User: The target is the phosphopantetheine attachment site protein from [Clostridium] aminophilum, and the binder is a nanobody, numbered sequentially.

Target: MKEMKAEPELKEVAEAIGRALEMDPEGIRENTVFTEDLYADSFDMAMILTEADETFGTMLPTELAETLITVRDLMDAIRMYRDLPAPEKPVRWFSGREY

Starting nanobody: EVQLVESGGGLVQPGGSLRLSCVGSGRTDDIGPMGWYRQAPGQEPEFLARIRLSGTAYYADSVKGRFTISRDLAKSTVYLQMDYLKPEDTAVYYCNARLKRVIGIAWGQGTQVTVSS

A model of the two together, with the target as the first chain:
Amino acid sequence: MKEMKAEPELKEVAEAIGRALEMDPEGIRENTVFTEDLYADSFDMAMILTEADETFGTMLPTELAETLITVRDLMDAIRMYRDLPAPEKPVRWFSGREY
Amino acid sequence: EVQLVESGGGLVQPGGSLRLSCVGSGRTDDIGPMGWYRQAPGQEPEFLARIRLSGTAYYADSVKGRFTISRDLAKSTVYLQMDYLKPEDTAVYYCNARLKRVIGIAWGQGTQVTVSS
């Protein structure tokens, strides 16, 4: 109930991304695309996963570095892999947006 | 904006050394991490090295121990010292810089390195 697990808020995820990329996290949104908007290469994605693990206490699978598309995808992955209840809605990693 | 210009490429014999330079100009206070990549004909671009603002350096396994990235912050310049060069190091070498205040990456135009016996 008073769960100690950190829920992934956009601000915290954006700040983790900013530490990984050494950039100001201002302007990072849930629909920001890692490759198109942040110009992240595979090294950048590995660093982003490392920062997320340190921030949220997760052990994200390394293969996510090649499959995550948006910041929202990362937020959903964090939720899935840190012993929280699964999201009430299915997570769509590959099909793009339903928004 | 930020512009990057590489120099120091050329022809070298196997076992030789080269030092590449990449000079930033324009809004150089916006330059964040800088790195080096290379692309040989018919191949995908390959990450080589990156240096963070802290000075921490990272290297691809293929060049670890032979290549050293460094920088001079006052000159907005990043260097790639390449030792024990092999024919498979032949490529166009590019530097880039991630921008701190705006989302973006600046790329240089590339410099040719040819290692030939």
């Amino acid at each position: 109930m008073k769960e100690m697990k950190a829920e992934p808020e956009l601000k915290e995820v954006a700040e983790a991304i900013g530490r990984a990329l050494e950039m100001d996290p201002e302007g990072i949104r849930e629909n920001t695309v890692f490759t198109e908007d942040l110009y992240a290469d595979s090294f950048d994605m590995a660093m982003i996963l490392t920062e997320a693990d340190e921030t949220f206490g997760t052990m994200l699978p390394t293969e996510l570095a090649e499959t995550l598309i948006t910041v929202r995808d990362l937020m959903d992955a964090i939720r899935m892999y840190r012993d929280l209840p699964a999201p009430e809605k299915p997570v769509r990693w590959f099909s793009g947006r339903e928004y | 904006e930020v512009q990057l210009v590489e120099s120091g490429g050329g022809l070298v014999q196997p076992g030789g050394s080269l030092r590449l330079s990449c000079v930033g100009s324009g809004r150089t206070d916006d330059i964040g991490p800088m790195g080096w990549y290379r692309q040989a004909p018919g191949q995908e671009p390959e990450f080589l090295a990156r240096i963070r603002l802290s000075g921490t350096a990272y290297y691809a396994d293929s060049v670890k121990g032979r290549f050293t990235i460094s920088r001079d912050l006052a000159k907005s310049t990043v260097y790639l010292q390449m030792d024990y060069l092999k024919p498979e190091d032949t490529a166009v070498y590019y530097c880039n810089a991630r921008l701190k205040r705006v989302i973006g990456i600046a790329w240089g135009q590339g410099t040719q390195v040819t290692v030939s016996s």

Model: Every structure and outcome here comes from computational prediction, with nothing measured in an experiment.

User: What does L53R do in the nanobody's CDR2?

Model: It is predicted to be neutral, so the starting design stays. Neither version settles into a reliable pose, leaving no contacts to compare.

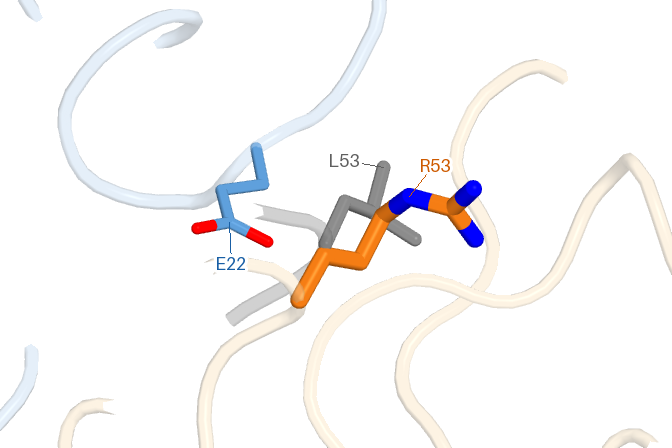
L53R near target Glu22, with the old side chain gray, the new one orange and the target blue. In every panel, a dashed line is a polar contact in that particular model; a bond that most other predictions lack is treated as absent in the text.

User: And R50G, in the same loop?

Model: Predicted affinity decreases. Glycine removes a long, positive side chain, but the binder's placement is too uncertain to identify a lost interaction.

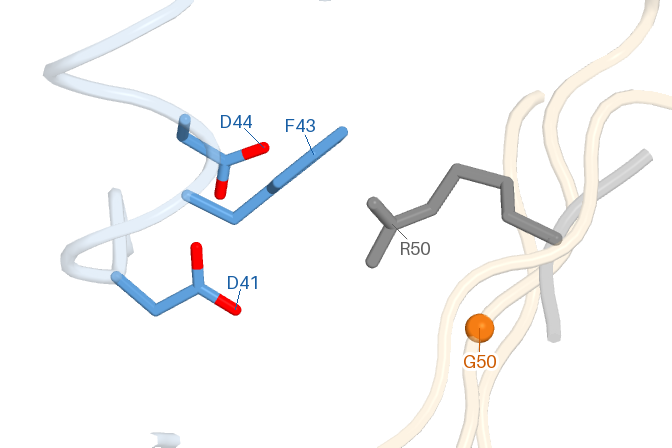
R50G with target Asp41, Phe43 and Asp44.

User: What about P33G/R50L/R98L, one change in each CDR?

Model: The combination is predicted to impair binding. It removes a rigid proline and two positive charges, whose effects cannot be separated, and the pose remains unresolved.

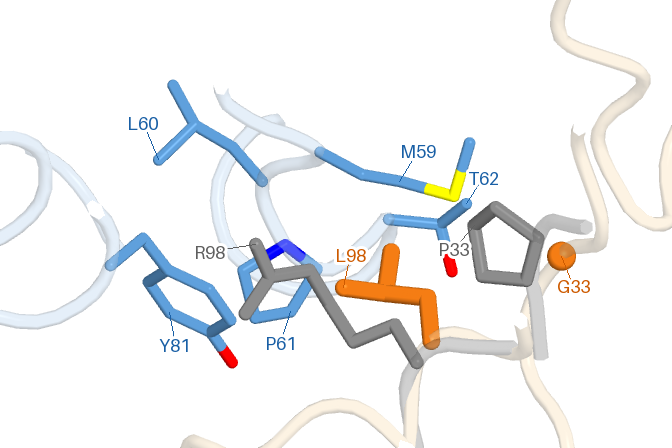
R98L and P33G near target Met59, Pro61 and Tyr81, with the old binder overlaid on the new pose.

User: How does L53H/R98W fare?

Model: It is predicted to be deleterious. CDR2 and CDR3 each gain a ring, but no dependable contacts explain the result.

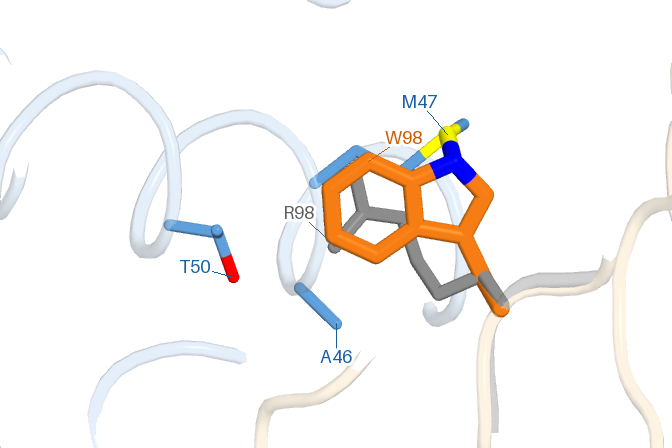
R98W near target Ala46, Met47 and Thr50, with the old binder overlaid on the new pose.

User: And R98Q alone?

Model: Predicted affinity falls. Glutamine is polar but uncharged, so the charge may matter, though the pose is still uncertain.

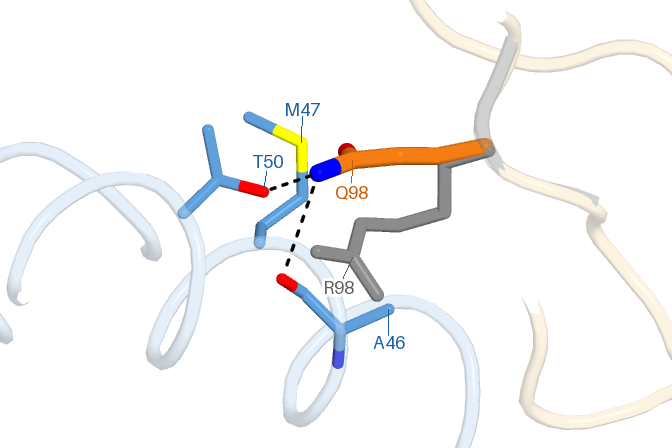
R98Q beside target Ala46, Met47 and Thr50, with the old binder superimposed on the new pose.

User: What if R98D reverses that charge?

Model: This is also predicted to impair binding. A negative group may suit this acidic target poorly, but there is no trustworthy pose to confirm that.

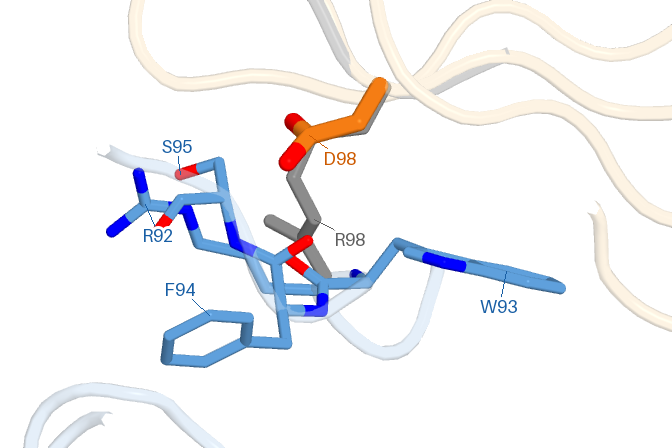
R98D near target Arg92, Trp93 and Phe94, with the old binder overlaid on the new pose.

User: What happens with L53P?

Model: Predicted affinity decreases. Proline restricts the backbone and removes its amide hydrogen, a possible cost that the uncertain placement cannot establish.

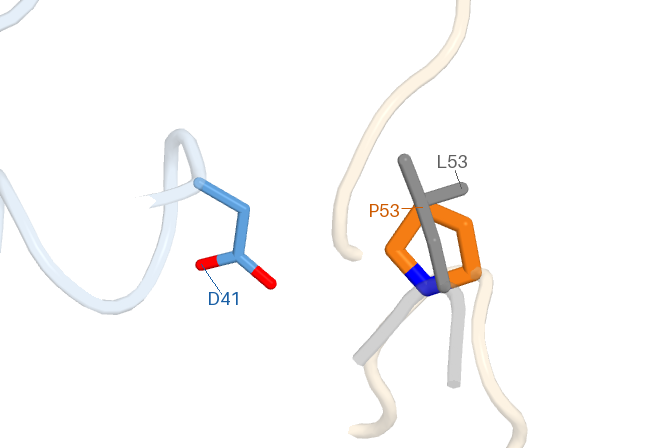
L53P near target Asp41, with the old binder superimposed on the new pose.

User: And R52Y/R101G?

Model: The pair is predicted to be deleterious. CDR2 and CDR3 each lose an arginine, with no reliable contacts to show which matters.

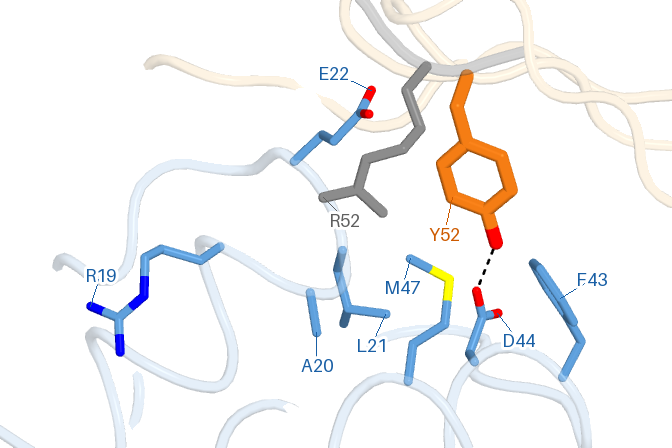
R52Y with target residues including Arg19, Ala20 and Glu22.

User: What does L53F/I103T do?

Model: It is predicted to impair binding, so the starting sequence remains the best design so far. CDR2 gains an aromatic ring and CDR3 a smaller, polar residue, but the unsettled pose offers no explanation.

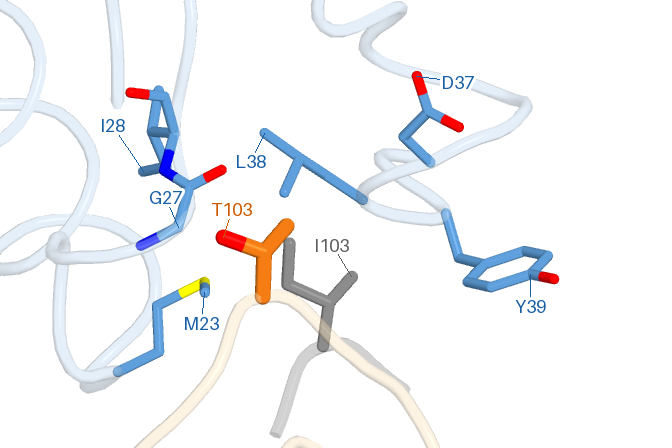
I103T with target residues including Met23, Leu38 and Tyr39.

User: How about P33L/K100Y?

Model: Predicted affinity increases, and both changes carry forward. The binder now adopts a well-defined pose. In CDR1, Leu33 rests against target Leu21, Glu22 and Met47, and its backbone hydrogen-bonds to Glu22. In CDR3, Tyr100 lies along target Glu22, Met23 and Asp24, forming a backbone-to-backbone hydrogen bond with Asp24.

Leucine offers the amide hydrogen that proline lacks, and tyrosine offers a broad surface. Either could help, and this round does not separate them.

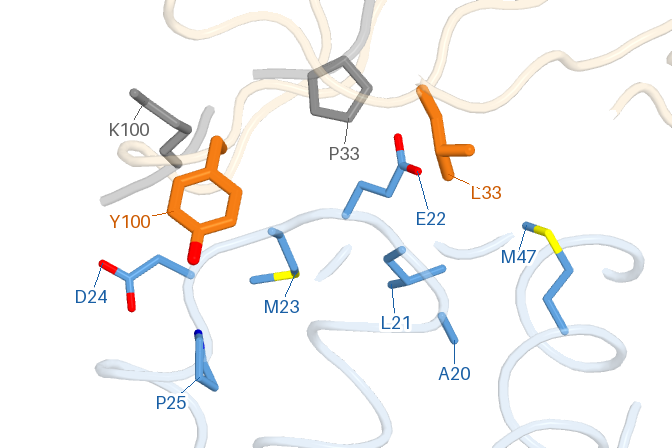
K100Y and P33L with target Leu21, Glu22, Met23, Asp24 and Met47.

User: From there, what does R98T/Y100F do?

Model: Predicted affinity drops sharply, and the pose becomes unreliable. Before the change, binder Arg98 touches target Leu21, hydrogen-bonds to the backbones of Leu38 and Tyr39, and forms a salt bridge with Asp44. Threonine lacks the reach and charge for that role, although losing the hydroxyl of binder Tyr100 may also contribute.

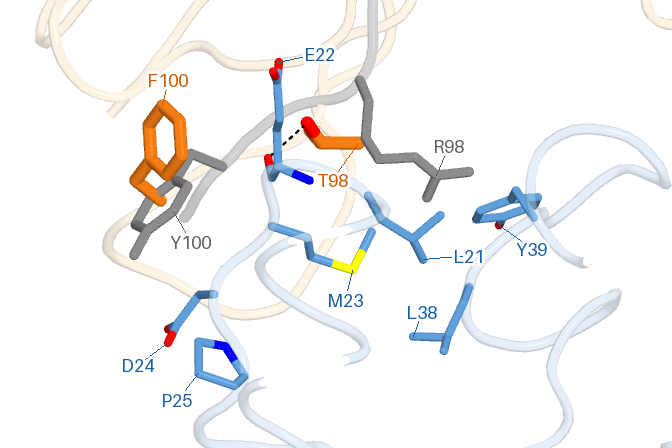
R98T and Y100F with target residues including Leu21, Asp24 and Tyr39.

User: And R52K?

Model: It is predicted to be neutral and is not kept. Binder Arg52 hydrogen-bonds to the backbones of target Arg19 and Ala20 and forms a salt bridge with Glu22. Lysine retains the Arg19 bond and simply touches the other two, suggesting that this salt bridge is dispensable.

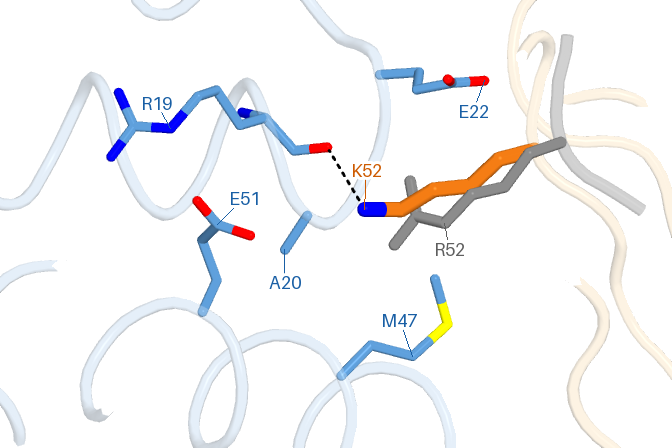
R52K with target Arg19, Ala20, Glu22, Met47 and Glu51.

User: What about L53G/R98L/Y100M?

Model: This is predicted to be strongly deleterious. No dependable pose remains, whereas in the best design so far binder Leu53 contacts target Glu22, and Tyr100 covers the target's Glu22 to Asp24 stretch. Losing the salt bridge from binder Arg98 to target Asp44 is one plausible cause among several.

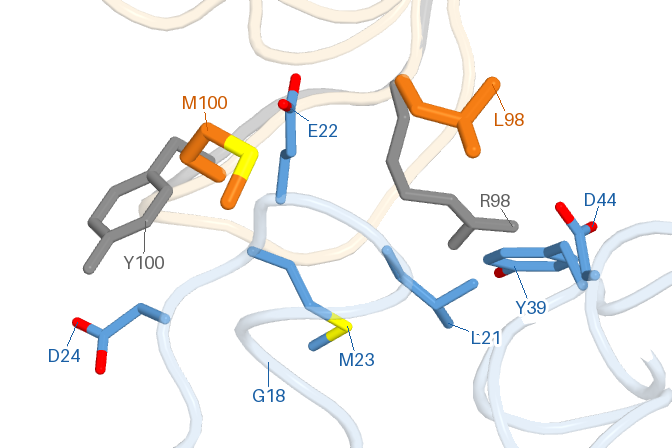
R98L and Y100M near target Glu22, Asp24 and Asp44, with the variant overlaid on the earlier pose.

User: How does L99W fare in CDR3?

Model: It is predicted to impair binding. Binder Leu99 only grazes target Met23, yet tryptophan leaves the pose uncertain. Its bulk might disturb the loop, since that faint contact explains little.

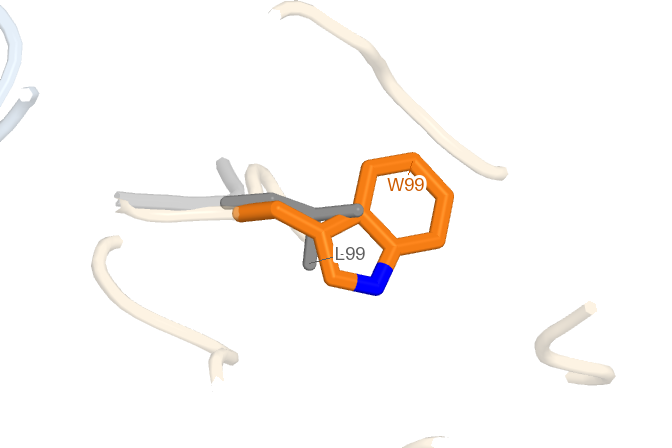
L99W, with no target residue near enough to draw.

User: And I103L?

Model: Predicted affinity decreases. Binder Ile103 nestles against target Met23, Leu38 and Tyr39, while the leucine version has no reliable placement. Both are hydrophobic and equal in size, so the branching probably matters.

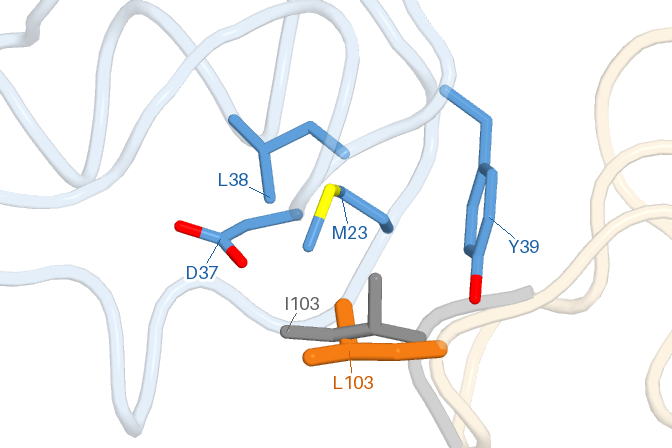
I103L with target Met23, Asp37, Leu38 and Tyr39.

User: What does R98K do?

Model: It is predicted to improve binding and joins P33L/K100Y. Lys98 keeps the contact with target Leu21, the bond to the Tyr39 backbone and the Asp44 salt bridge. It loses the Leu38 bond but adds contact with Met23. Meanwhile, binder Ile103 trades target Tyr39 for Gly27. Lysine may fit better by delivering the same charge on a slimmer tip.

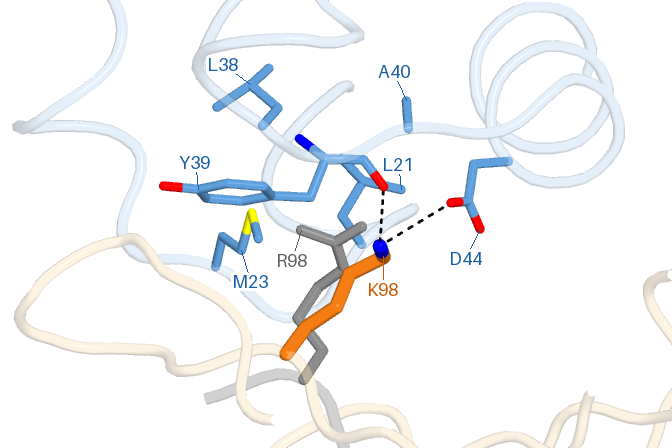
R98K with target Leu21, Met23, Leu38, Tyr39 and Asp44.

User: And S54D in CDR2?

Model: The change is predicted to be beneficial and is kept. Neither serine nor aspartate touches the target consistently, so the contacts do not explain the gain.

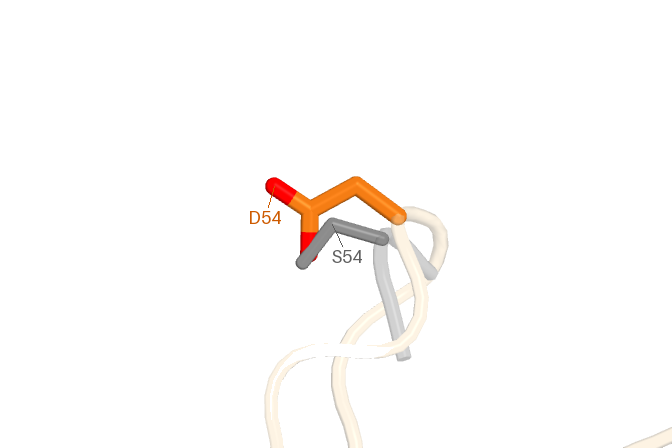
S54D, with no target residue near enough to draw.

User: What happens with R52K/L53R/Y58N, all in CDR2?

Model: Predicted affinity increases, making this the best design so far. Lys52 keeps the bond to the target's Arg19 backbone, loses the one to Ala20, and forms its salt bridge with Glu51 instead of Glu22. Arg53, like leucine, touches target Glu22 and bonds to it through its own backbone. Asn58 meets target Phe43 and Met47, as tyrosine does.

Nearby, binder Arg50 gains a bond to the target's Ala20 backbone and loses a salt bridge with Asp41, while binder Leu33 loses its packing against target Glu22. R52K and L53R are each predicted to be neutral in earlier designs, but Y58N is never tested alone, so no single change earns the credit.

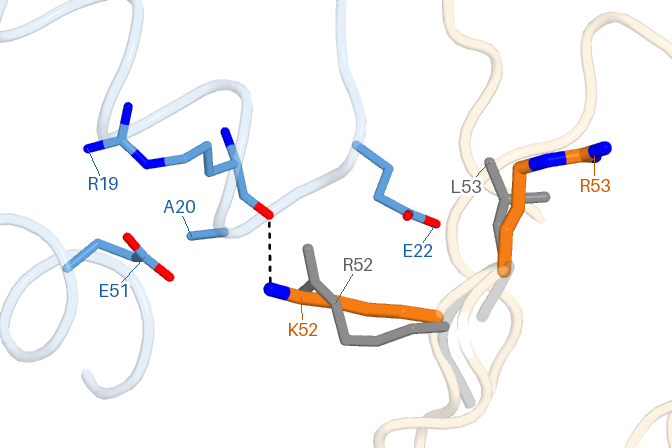
R52K and L53R with target Arg19, Ala20, Glu22 and Glu51.

User: And I105T in CDR3?

Model: Predicted affinity falls steeply, so Ile105 stays. Both side chains touch target Tyr39, and no lost partner accounts for the drop. The smaller, polar threonine may cover that aromatic ring less well.

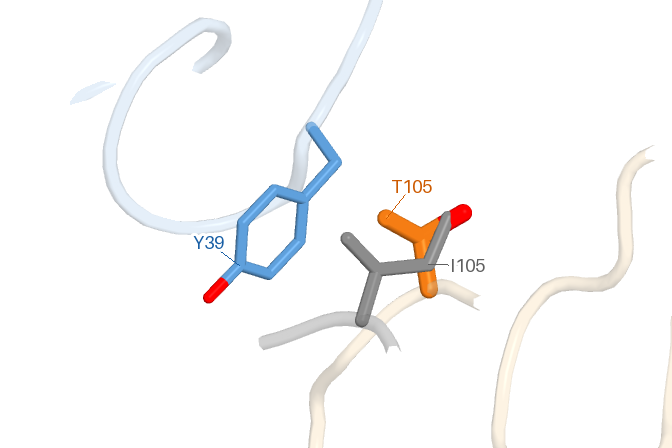
I105T with target Tyr39.

User: Which design is best overall?

Model: The one carrying P33L/R52K/L53R/S54D/Y58N/R98K/K100Y. It has a confidently modelled interface and is predicted to bind far better than the start.

Its sequence: EVQLVESGGGLVQPGGSLRLSCVGSGRTDDIGLMGWYRQAPGQEPEFLARIKRDGTANYADSVKGRFTISRDLAKSTVYLQMDYLKPEDTAVYYCNAKLYRVIGIAWGQGTQVTVSS

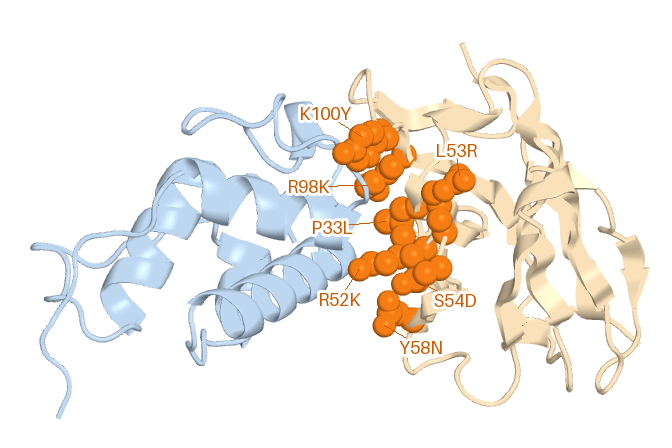
The whole final complex, with the target pale blue, the binder pale orange and the changed side chains as orange spheres.

User: What does this target want from a binder?

Model: The predictions favor positive side chains at binder positions 50 and 98, both facing target Asp44, with lysine preferred at 98. Position 52 accepts arginine or lysine, which can reach target Glu22 or Glu51.

They also favor Leu33 and Tyr100 together along the target's Leu21 to Asp24 loop, where binder positions 33, 53 and 100 make backbone hydrogen bonds. Hydrophobic isoleucines suit position 103, against target Met23 and Leu38, and position 105, against Tyr39. Binder Asn58 and framework Phe47 cover target Phe43, while framework Tyr37 bonds to target Asp41, though their individual contributions are untested. Binder Asp54 is favored for reasons the contacts leave open.

The predictions argue against removing the positive charge at 50 or 98, and against proline at 53, tryptophan at 99, leucine at 103 and especially threonine at 105.